# Mutating a minibinder against a DUF1579 protein

The target is a DUF1579 domain-containing protein from Nonomuraea.

Target sequence: MHAGDEFTPPRPDPALRRLDFLVGTWSLTGQFDSTGETGAELRGTATFRWLPGGFFLVHHWSRTFHLDGHLVQDIGYEFYDYIPETDAYRSHFFTNLGGYDETGNKYLGHFDGPELVLIGPVRTTSRPHPDGTITQHTDLPAGPGQWIPWLHTQLHRTG

Starting binder: MKLSEKQKEKLKEIYKDFFGEDLEIDDELEEILAMLLEQIGDINPKNRFIFILAIDVAKRRKS

Modelled complex:
Amino acid sequence: MHAGDEFTPPRPDPALRRLDFLVGTWSLTGQFDSTGETGAELRGTATFRWLPGGFFLVHHWSRTFHLDGHLVQDIGYEFYDYIPETDAYRSHFFTNLGGYDETGNKYLGHFDGPELVLIGPVRTTSRPHPDGTITQHTDLPAGPGQWIPWLHTQLHRTG
Amino acid sequence: MKLSEKQKEKLKEIYKDFFGEDLEIDDELEEILAMLLEQIGDINPKNRFIFILAIDVAKRRKS
Repeated sequence: MHAGDEFTPPRPDPALRRLDFLVGTWSLTGQFDSTGETGAELRGTATFRWLPGGFFLVHHWSRTFHLDGHLVQDIGYEFYDYIPETDAYRSHFFTNLGGYDETGNKYLGHFDGPELVLIGPVRTTSRPHPDGTITQHTDLPAGPGQWIPWLHTQLHRTG
Repeated sequence: MKLSEKQKEKLKEIYKDFFGEDLEIDDELEEILAMLLEQIGDINPKNRFIFILAIDVAKRRKS
């Protein structure tokens, strides 16, 4: 027992600061990976903001795109934290589209140089650029160490 | 590569639930889906969105 000691709340791991490049308000544009495909386009907005305390980065998005010719509106939240024991970033996401169980809505992540690589049901890679934009691409698994590109997205800061 | 009849039934059910329309699976789509599902794993209606993505990817690669 620490007689006279003041409570010192825990502090977030410094590794979380590597996620700072995401912070802000963004407009989204995206293109599906297909040869000769036209009209398949993603548009939307996103915010990334630290929850008070600094332990969680909160990502909120609203985006529209077509899947197999059907208009889809995807609105959701994603929470990033960090697991010091494994030196891994982690995210959990929730969307109005539903259809994810507790194993299908999670990612584990690491940095590969400047790129944040998140691996869960799909692989998403985010790369910051000197002009302040972020590019992302999302790929589906296709074999050991093999991926099929699905979607490329560009984030342009609006705030 | 081939999908089992059970796999086809599950994919059609997921697609119908998500879009309200029937999924038609021709031989070329079936071959691509079989390759994708080998890596994605068993069809799970509780985690249905990944299978919707697989169908979208397969159709884009078919053309």

Every structure here is a prediction, and every outcome is inferred from those structures without any measurement.

## Around target L67 and the L97 loop

The first design makes the mutation D56->Q in the binder's helix 3, where the aspartate lies against target L67 and hydrogen-bonds to W150 and the backbone of D68. Computed binding goes down. Glutamine keeps the L67 and W150 contacts but misses the D68 backbone, so the shorter, charged aspartate probably fits these partners better.

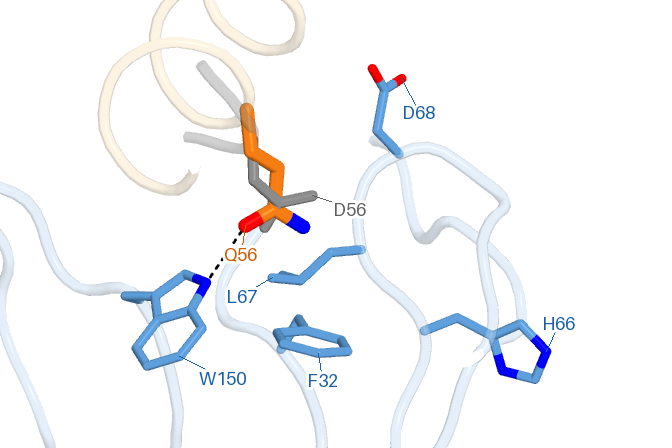
D56->Q beside target L67, D68 and W150, with the old side chain gray, the new one orange and target residues blue. Throughout, dashed lines are the polar contacts of just the one model drawn; only those that persist from model to model count as bonds in the text.

F49->Y alters a helix 3 ring that touches target L67, L97 and Y100, while its backbone bonds to G99. Predicted binding is essentially unchanged, and F49 stays. Tyrosine gives up L67 and keeps the rest, and binder F18 meets L97. The added hydroxyl finds no partner, which may be why it brings nothing.

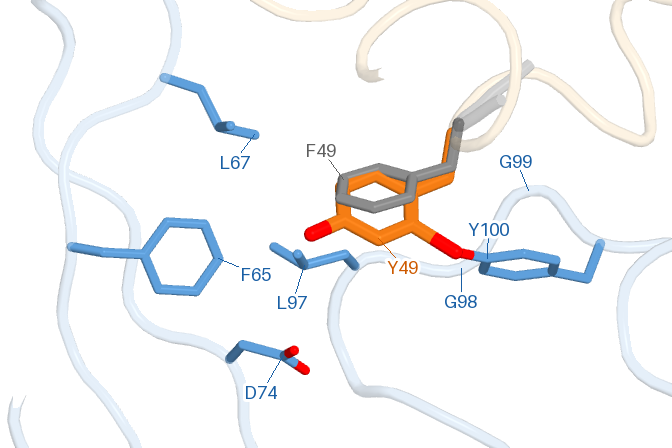
F49->Y among target L67, L97, G99 and Y100.

Next comes F19->L + I55->F. Binder F19, in helix 1, rests on target L67 and H70, whereas I55, in helix 3, has no consistent target contact. The pair is predicted to impair binding severely. The model cannot place the binder reliably, so there are no contacts to show which mutation is responsible.

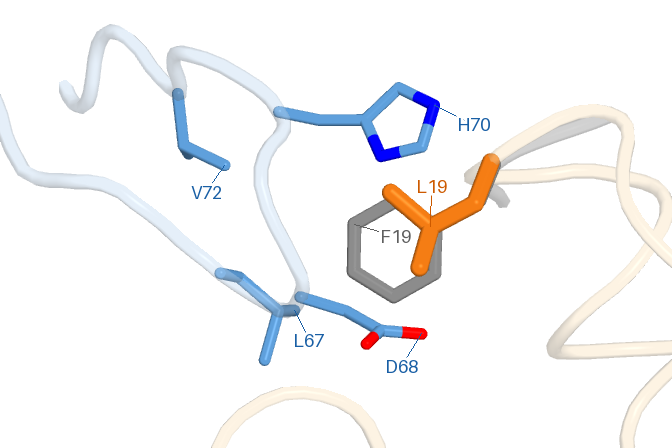
F19->L near target L67, D68 and H70.

F18->I + N47->H changes marginal contacts: binder F18 grazes target L97, and loop residue N47 brushes G99, Y100, D101 and G104. The result is a predicted loss. Histidine settles against Y100 and D101 and hydrogen-bonds to the latter, but I18 makes no lasting contact. Binder F19 also leaves L67 and R48 leaves G99, losses that may outweigh the new bond.

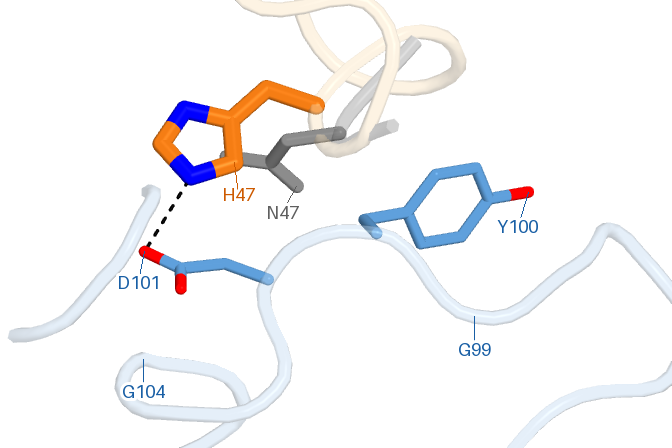
N47->H beside target G99, Y100, D101 and G104.

D56->F + V57->Y puts aromatic rings in place of the binder's hydrogen-bonding aspartate and the neighboring valine, which sits on target L140 and W150. Computed binding drops sharply, and no dependable binding mode emerges. Crowding is plausible, as is the loss of the aspartate's bonds, but neither can be confirmed.

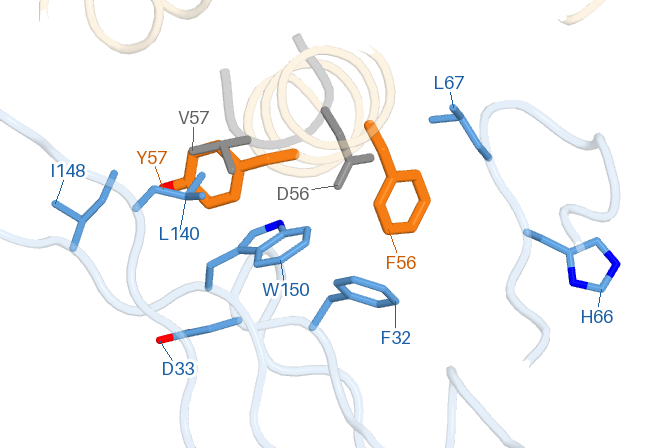
D56->F + V57->Y near target L67, L140, I148 and W150.

F19->N + D56->W replaces the binder residues that share target L67, the ring that also touches H70 and the aspartate bonded to D68 and W150. A large predicted loss follows. The binder shifts: both new residues hydrogen-bond to D68, and tryptophan spreads over L67, D68, H70 and V72. The W150 bond disappears, as do those from binder Y15 to D68 and E21 to H70. The new contacts seem a poor exchange for the original arrangement.

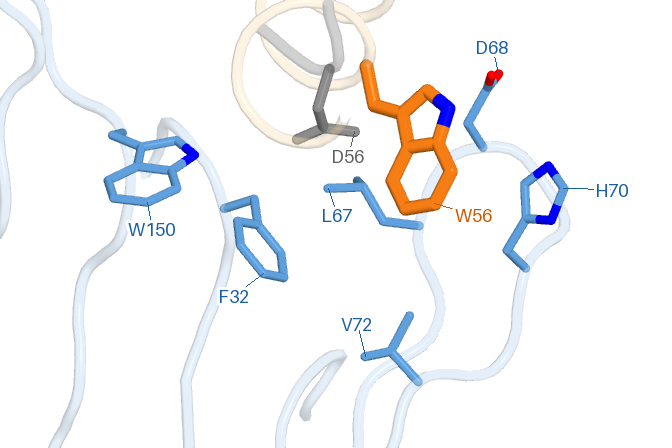
D56->W among target L67, D68, H70, V72 and W150.

In F49->H + L53->Y, the binder positions are the ring on target L67, L97 and Y100 and a helix 3 leucine touching L67 and W150. This design is predicted to impair binding. Y53 keeps the leucine's partners, but H49 touches only F93 and L97, and backbone bonds to G99 and D101 vanish. A more polar ring at 49 or extra bulk at 53 could be unsettling the hold on that target loop.

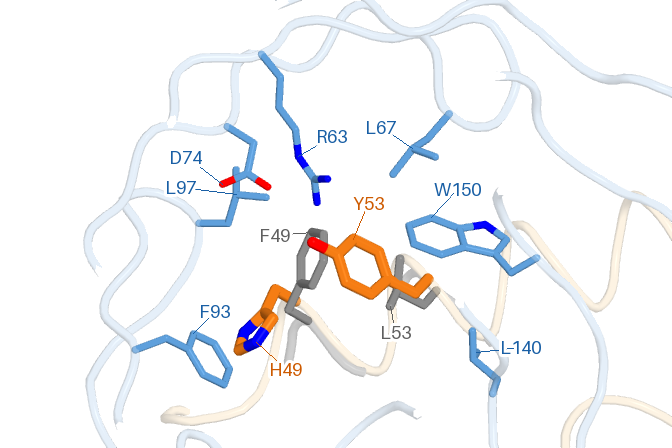
F49->H + L53->Y near target L67, F93, L97 and W150.

## From target I148 across to Y100

L36->M + R61->H acts on binder L36, in helix 2, which only skims target P141 and I148, and on R61, near the end of helix 3, which leans on I148. Computed binding goes up, making this the best design so far, and both mutations carry forward. Methionine reaches L140, A142 and I148, while histidine lies against I148 and P149 and hydrogen-bonds to the P149 backbone. A flexible nonpolar chain and a compact ring plausibly cover this hydrophobic patch better, though their contributions cannot be separated.

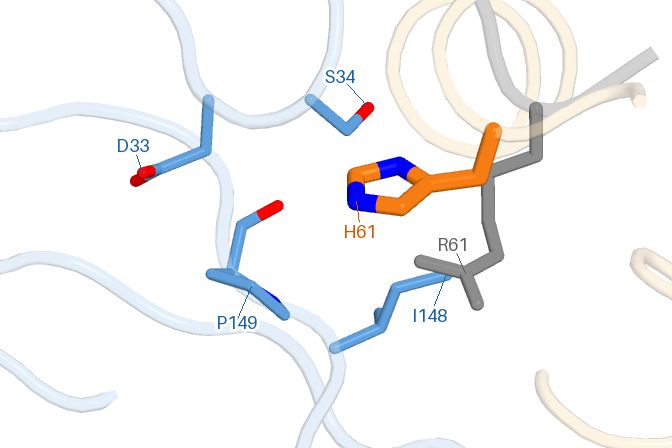
R61->H beside target I148 and P149.

On that background, F49->L removes the binder ring contacting target L67, L97 and Y100. The mutation is predicted to improve binding and joins the best design so far. Leucine lets go of L67 but nestles against L97, G99 and Y100, retaining the backbone bond to G99. Elsewhere, binder R60 gains a salt bridge to E41, while N44 loses its bond to D101. A smaller hydrophobic side chain may seat against this loop more easily than the rings do.

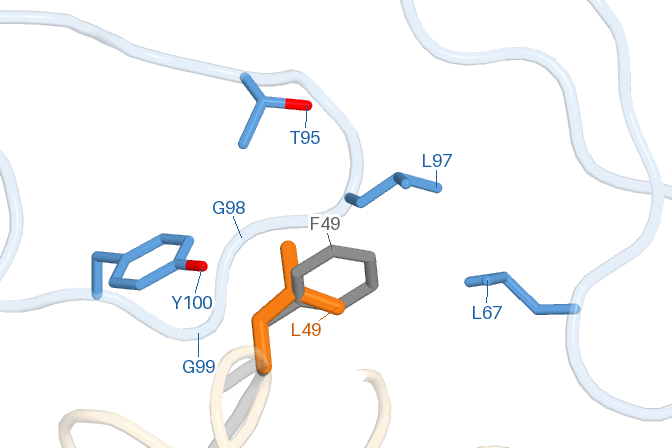
F49->L against target L97, G99 and Y100.

Q39->R + V57->I changes a binder glutamine in helix 2 that lies along target P141, G143 and P144, and the valine now touching L140, I148 and W150. Predicted binding falls. Arginine adds hydrogen bonds to the backbones of G143 and Q146, and isoleucine keeps the valine's partners. However, binder I40 leaves P141 and the R60 salt bridge breaks, so a local gain may come at a cost elsewhere.

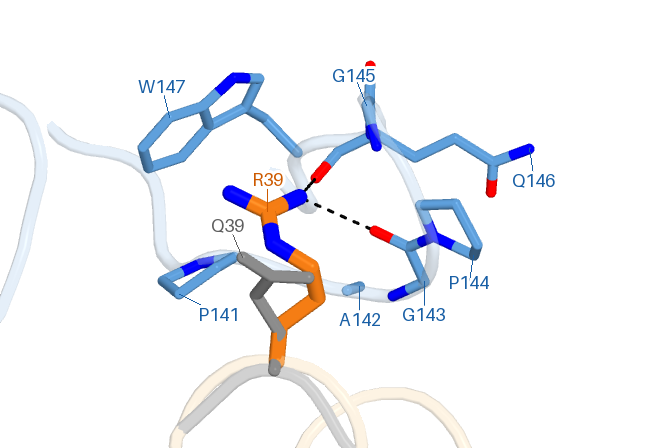
Q39->R along target P141, A142, G143, P144 and Q146.

## The binder's helix 3 and its neighbors

The next design is I50->L + R60->D. Binder I50 touches target Y100, P121 and L140, while R60 rests on F32, bonds to S34 and the H66 backbone, and pairs with E41. Computed binding goes down steeply. L50 retains only P121, and D60 only S34. Charge reversal is a likely contributor, since aspartate is short and cannot form a salt bridge with a glutamate, but the change at 50 may matter too.

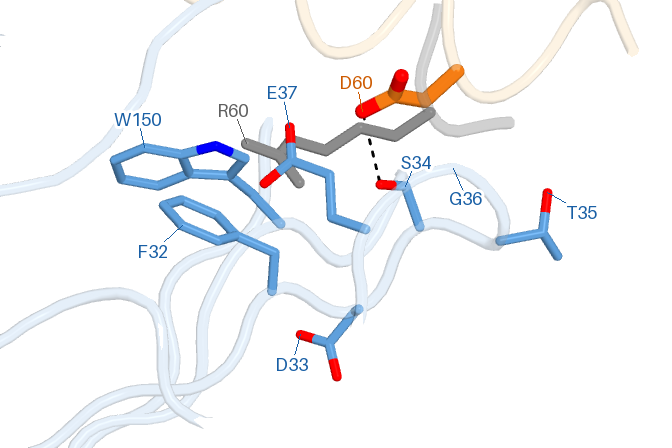
R60->D near target F32, D33, S34 and E37.

D56->E + H61->R lengthens the binder aspartate bonded to target D68 and W150, and restores arginine where histidine contacts I148 and P149. The predicted loss is large. Glutamate keeps L67 and the D68 backbone bond, but loses W150 and brings its negative charge close to that of D68. Arginine no longer reaches P149. As with glutamine, extra length at 56 seems to prevent both hydrogen bonds from forming together.

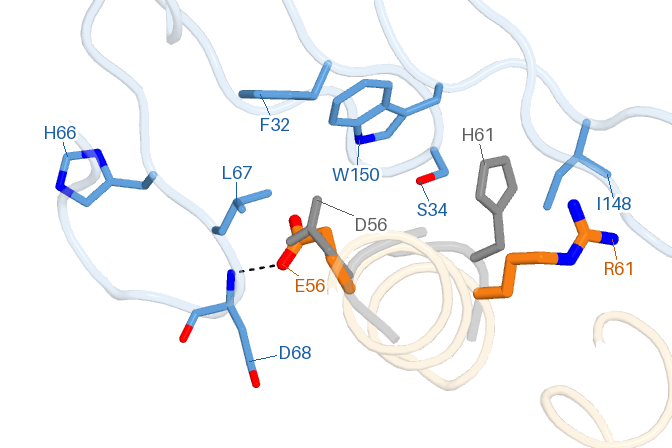
D56->E + H61->R near target L67, D68, I148 and W150.

Y15->Q + R60->Y replaces a binder tyrosine in helix 1, which lies against and hydrogen-bonds to target D68, and the arginine linking F32, S34, E41 and H66. Together they are predicted to impair binding greatly. Q15 keeps the hydrogen bond without the packing. Y60 lies along S34, T35 and G36, giving up the arginine's polar bonds. This again suggests that a long, positive side chain suits 60, although neither mutation is tested alone.

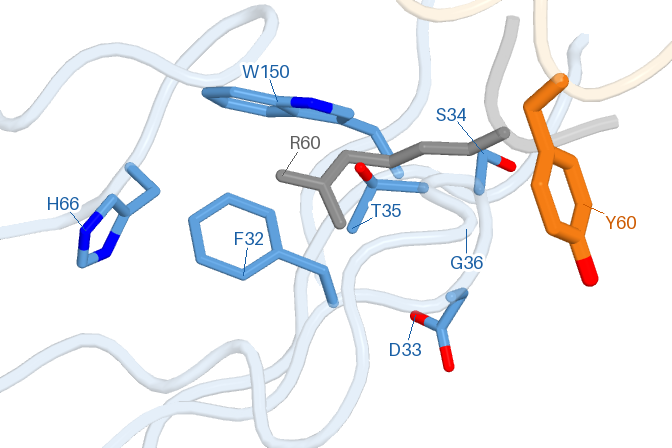
R60->Y near target F32, S34, T35, G36 and H66.

V57->I, now by itself, adds a carbon to the binder valine on target L140, I148 and W150. Computed binding declines. Isoleucine touches the same residues, so the contacts do not explain the result, though space may be tight. This mutation could account for at least part of the earlier loss alongside Q39->R.

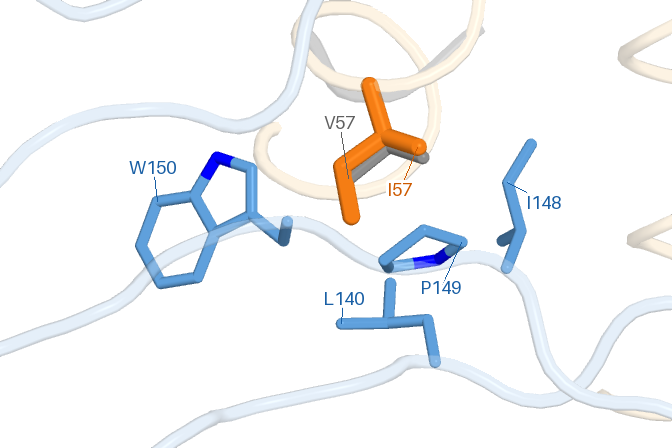
V57->I against target L140, I148 and W150.

I32->T + I55->L involves binder isoleucines on the fringe of the interface, I32 in helix 2 just reaching target I148 and I55 just reaching D68. A heavy predicted loss results. Neither replacement holds a target contact, binder Y15 stops packing against D68, and K46 and N47 lose bonds to the D101 backbone. The isoleucines may support the binder's own fold and so position other residues.

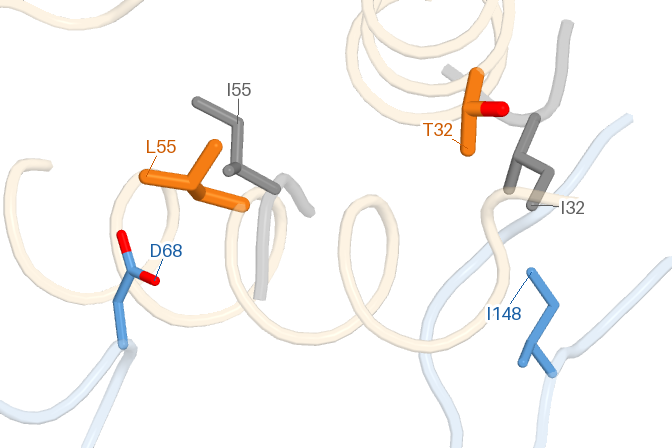
I32->T + I55->L near target I148 and D68.

I50->D introduces a charge where the binder's isoleucine touches target Y100, P121 and L140. Computed binding holds about level, and I50 is retained. Aspartate leaves P121 and L140 but contacts and hydrogen-bonds to Y100. Binder N44 regains its bond to D101, while K46 and R48 lose backbone bonds. The new polar contacts may offset what is lost.

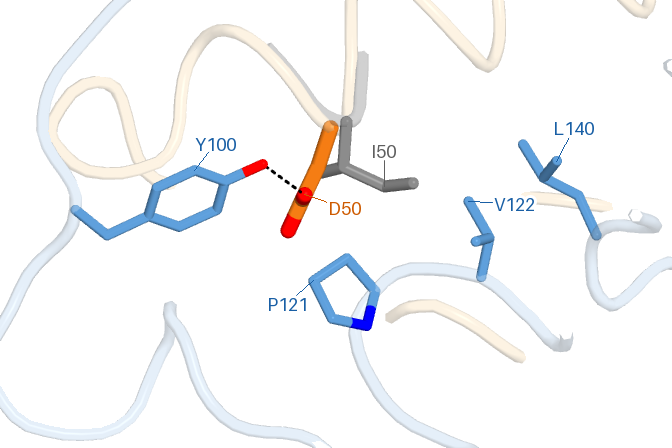
I50->D near target Y100, P121 and L140.

F19->L + I52->Y shrinks the binder ring on target L67 and H70 and enlarges a helix 3 residue that scarcely meets L67. Predicted binding is much weaker. L19 keeps only H70, Y52 takes up contact with L67, and binder N47 loses its bonds to D101. Tyrosine may be a poor stand-in for F19 on L67, or may disturb the packing between the binder's helices.

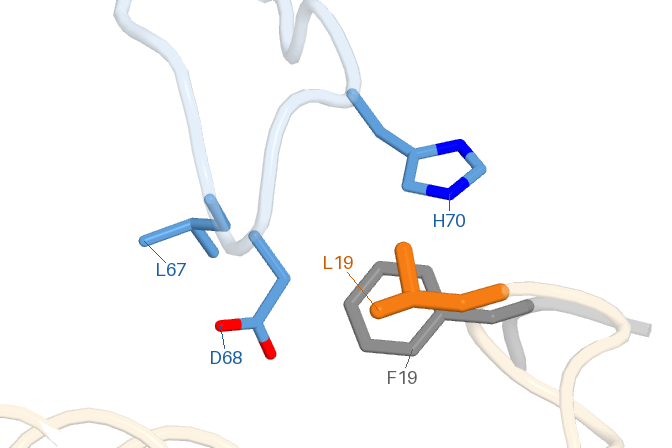
F19->L beside target L67, D68 and H70.

## What this target wants

The best design overall carries L36->M + F49->L + R61->H. It has a confidently modelled interface and is predicted to bind far better than the starting binder.

Final binder: MKLSEKQKEKLKEIYKDFFGEDLEIDDELEEILAMMLEQIGDINPKNRLIFILAIDVAKRHKS

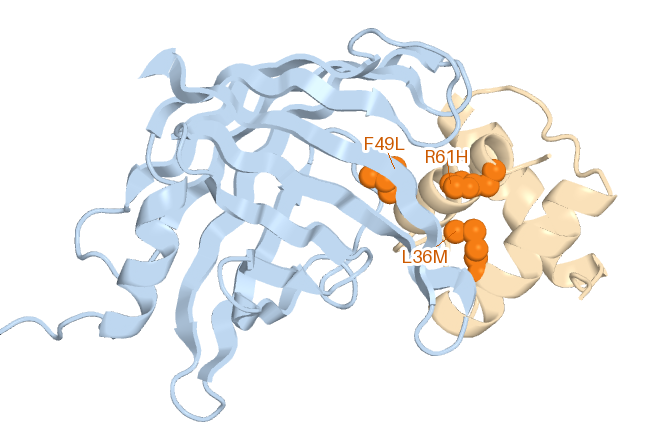
The final complex, with the target pale blue, the binder pale orange and the side chains that differ from the start as orange spheres.

The predictions favor modestly sized hydrophobic side chains along helix 3: leucine at binder position 49 against target L97, G99 and Y100, L53 on L67 and W150, and valine rather than isoleucine at 57. Methionine at 36 and histidine at 61 are favored as a pair around target I148. Binder position 50 is more permissive, accepting aspartate as well as isoleucine.

Among polar contacts, the predictions favor a short aspartate at 56, bonded to target W150 and the D68 backbone, and arginine at 60, paired with E41. Binder Y15 and K59 also hold D68, F19 covers L67 and H70, and residues 46 to 49 bond to the target backbone at G99 and D101. Support for Y15, F19, L53 and R60 comes only from paired mutations.

The changes to avoid, by these predictions, are longer or bulkier residues at binder positions 56 and 57, loss of the ring at 19 or the positive charge at 60, and joint replacement of I32 and I55, which seem to matter despite hardly touching the target.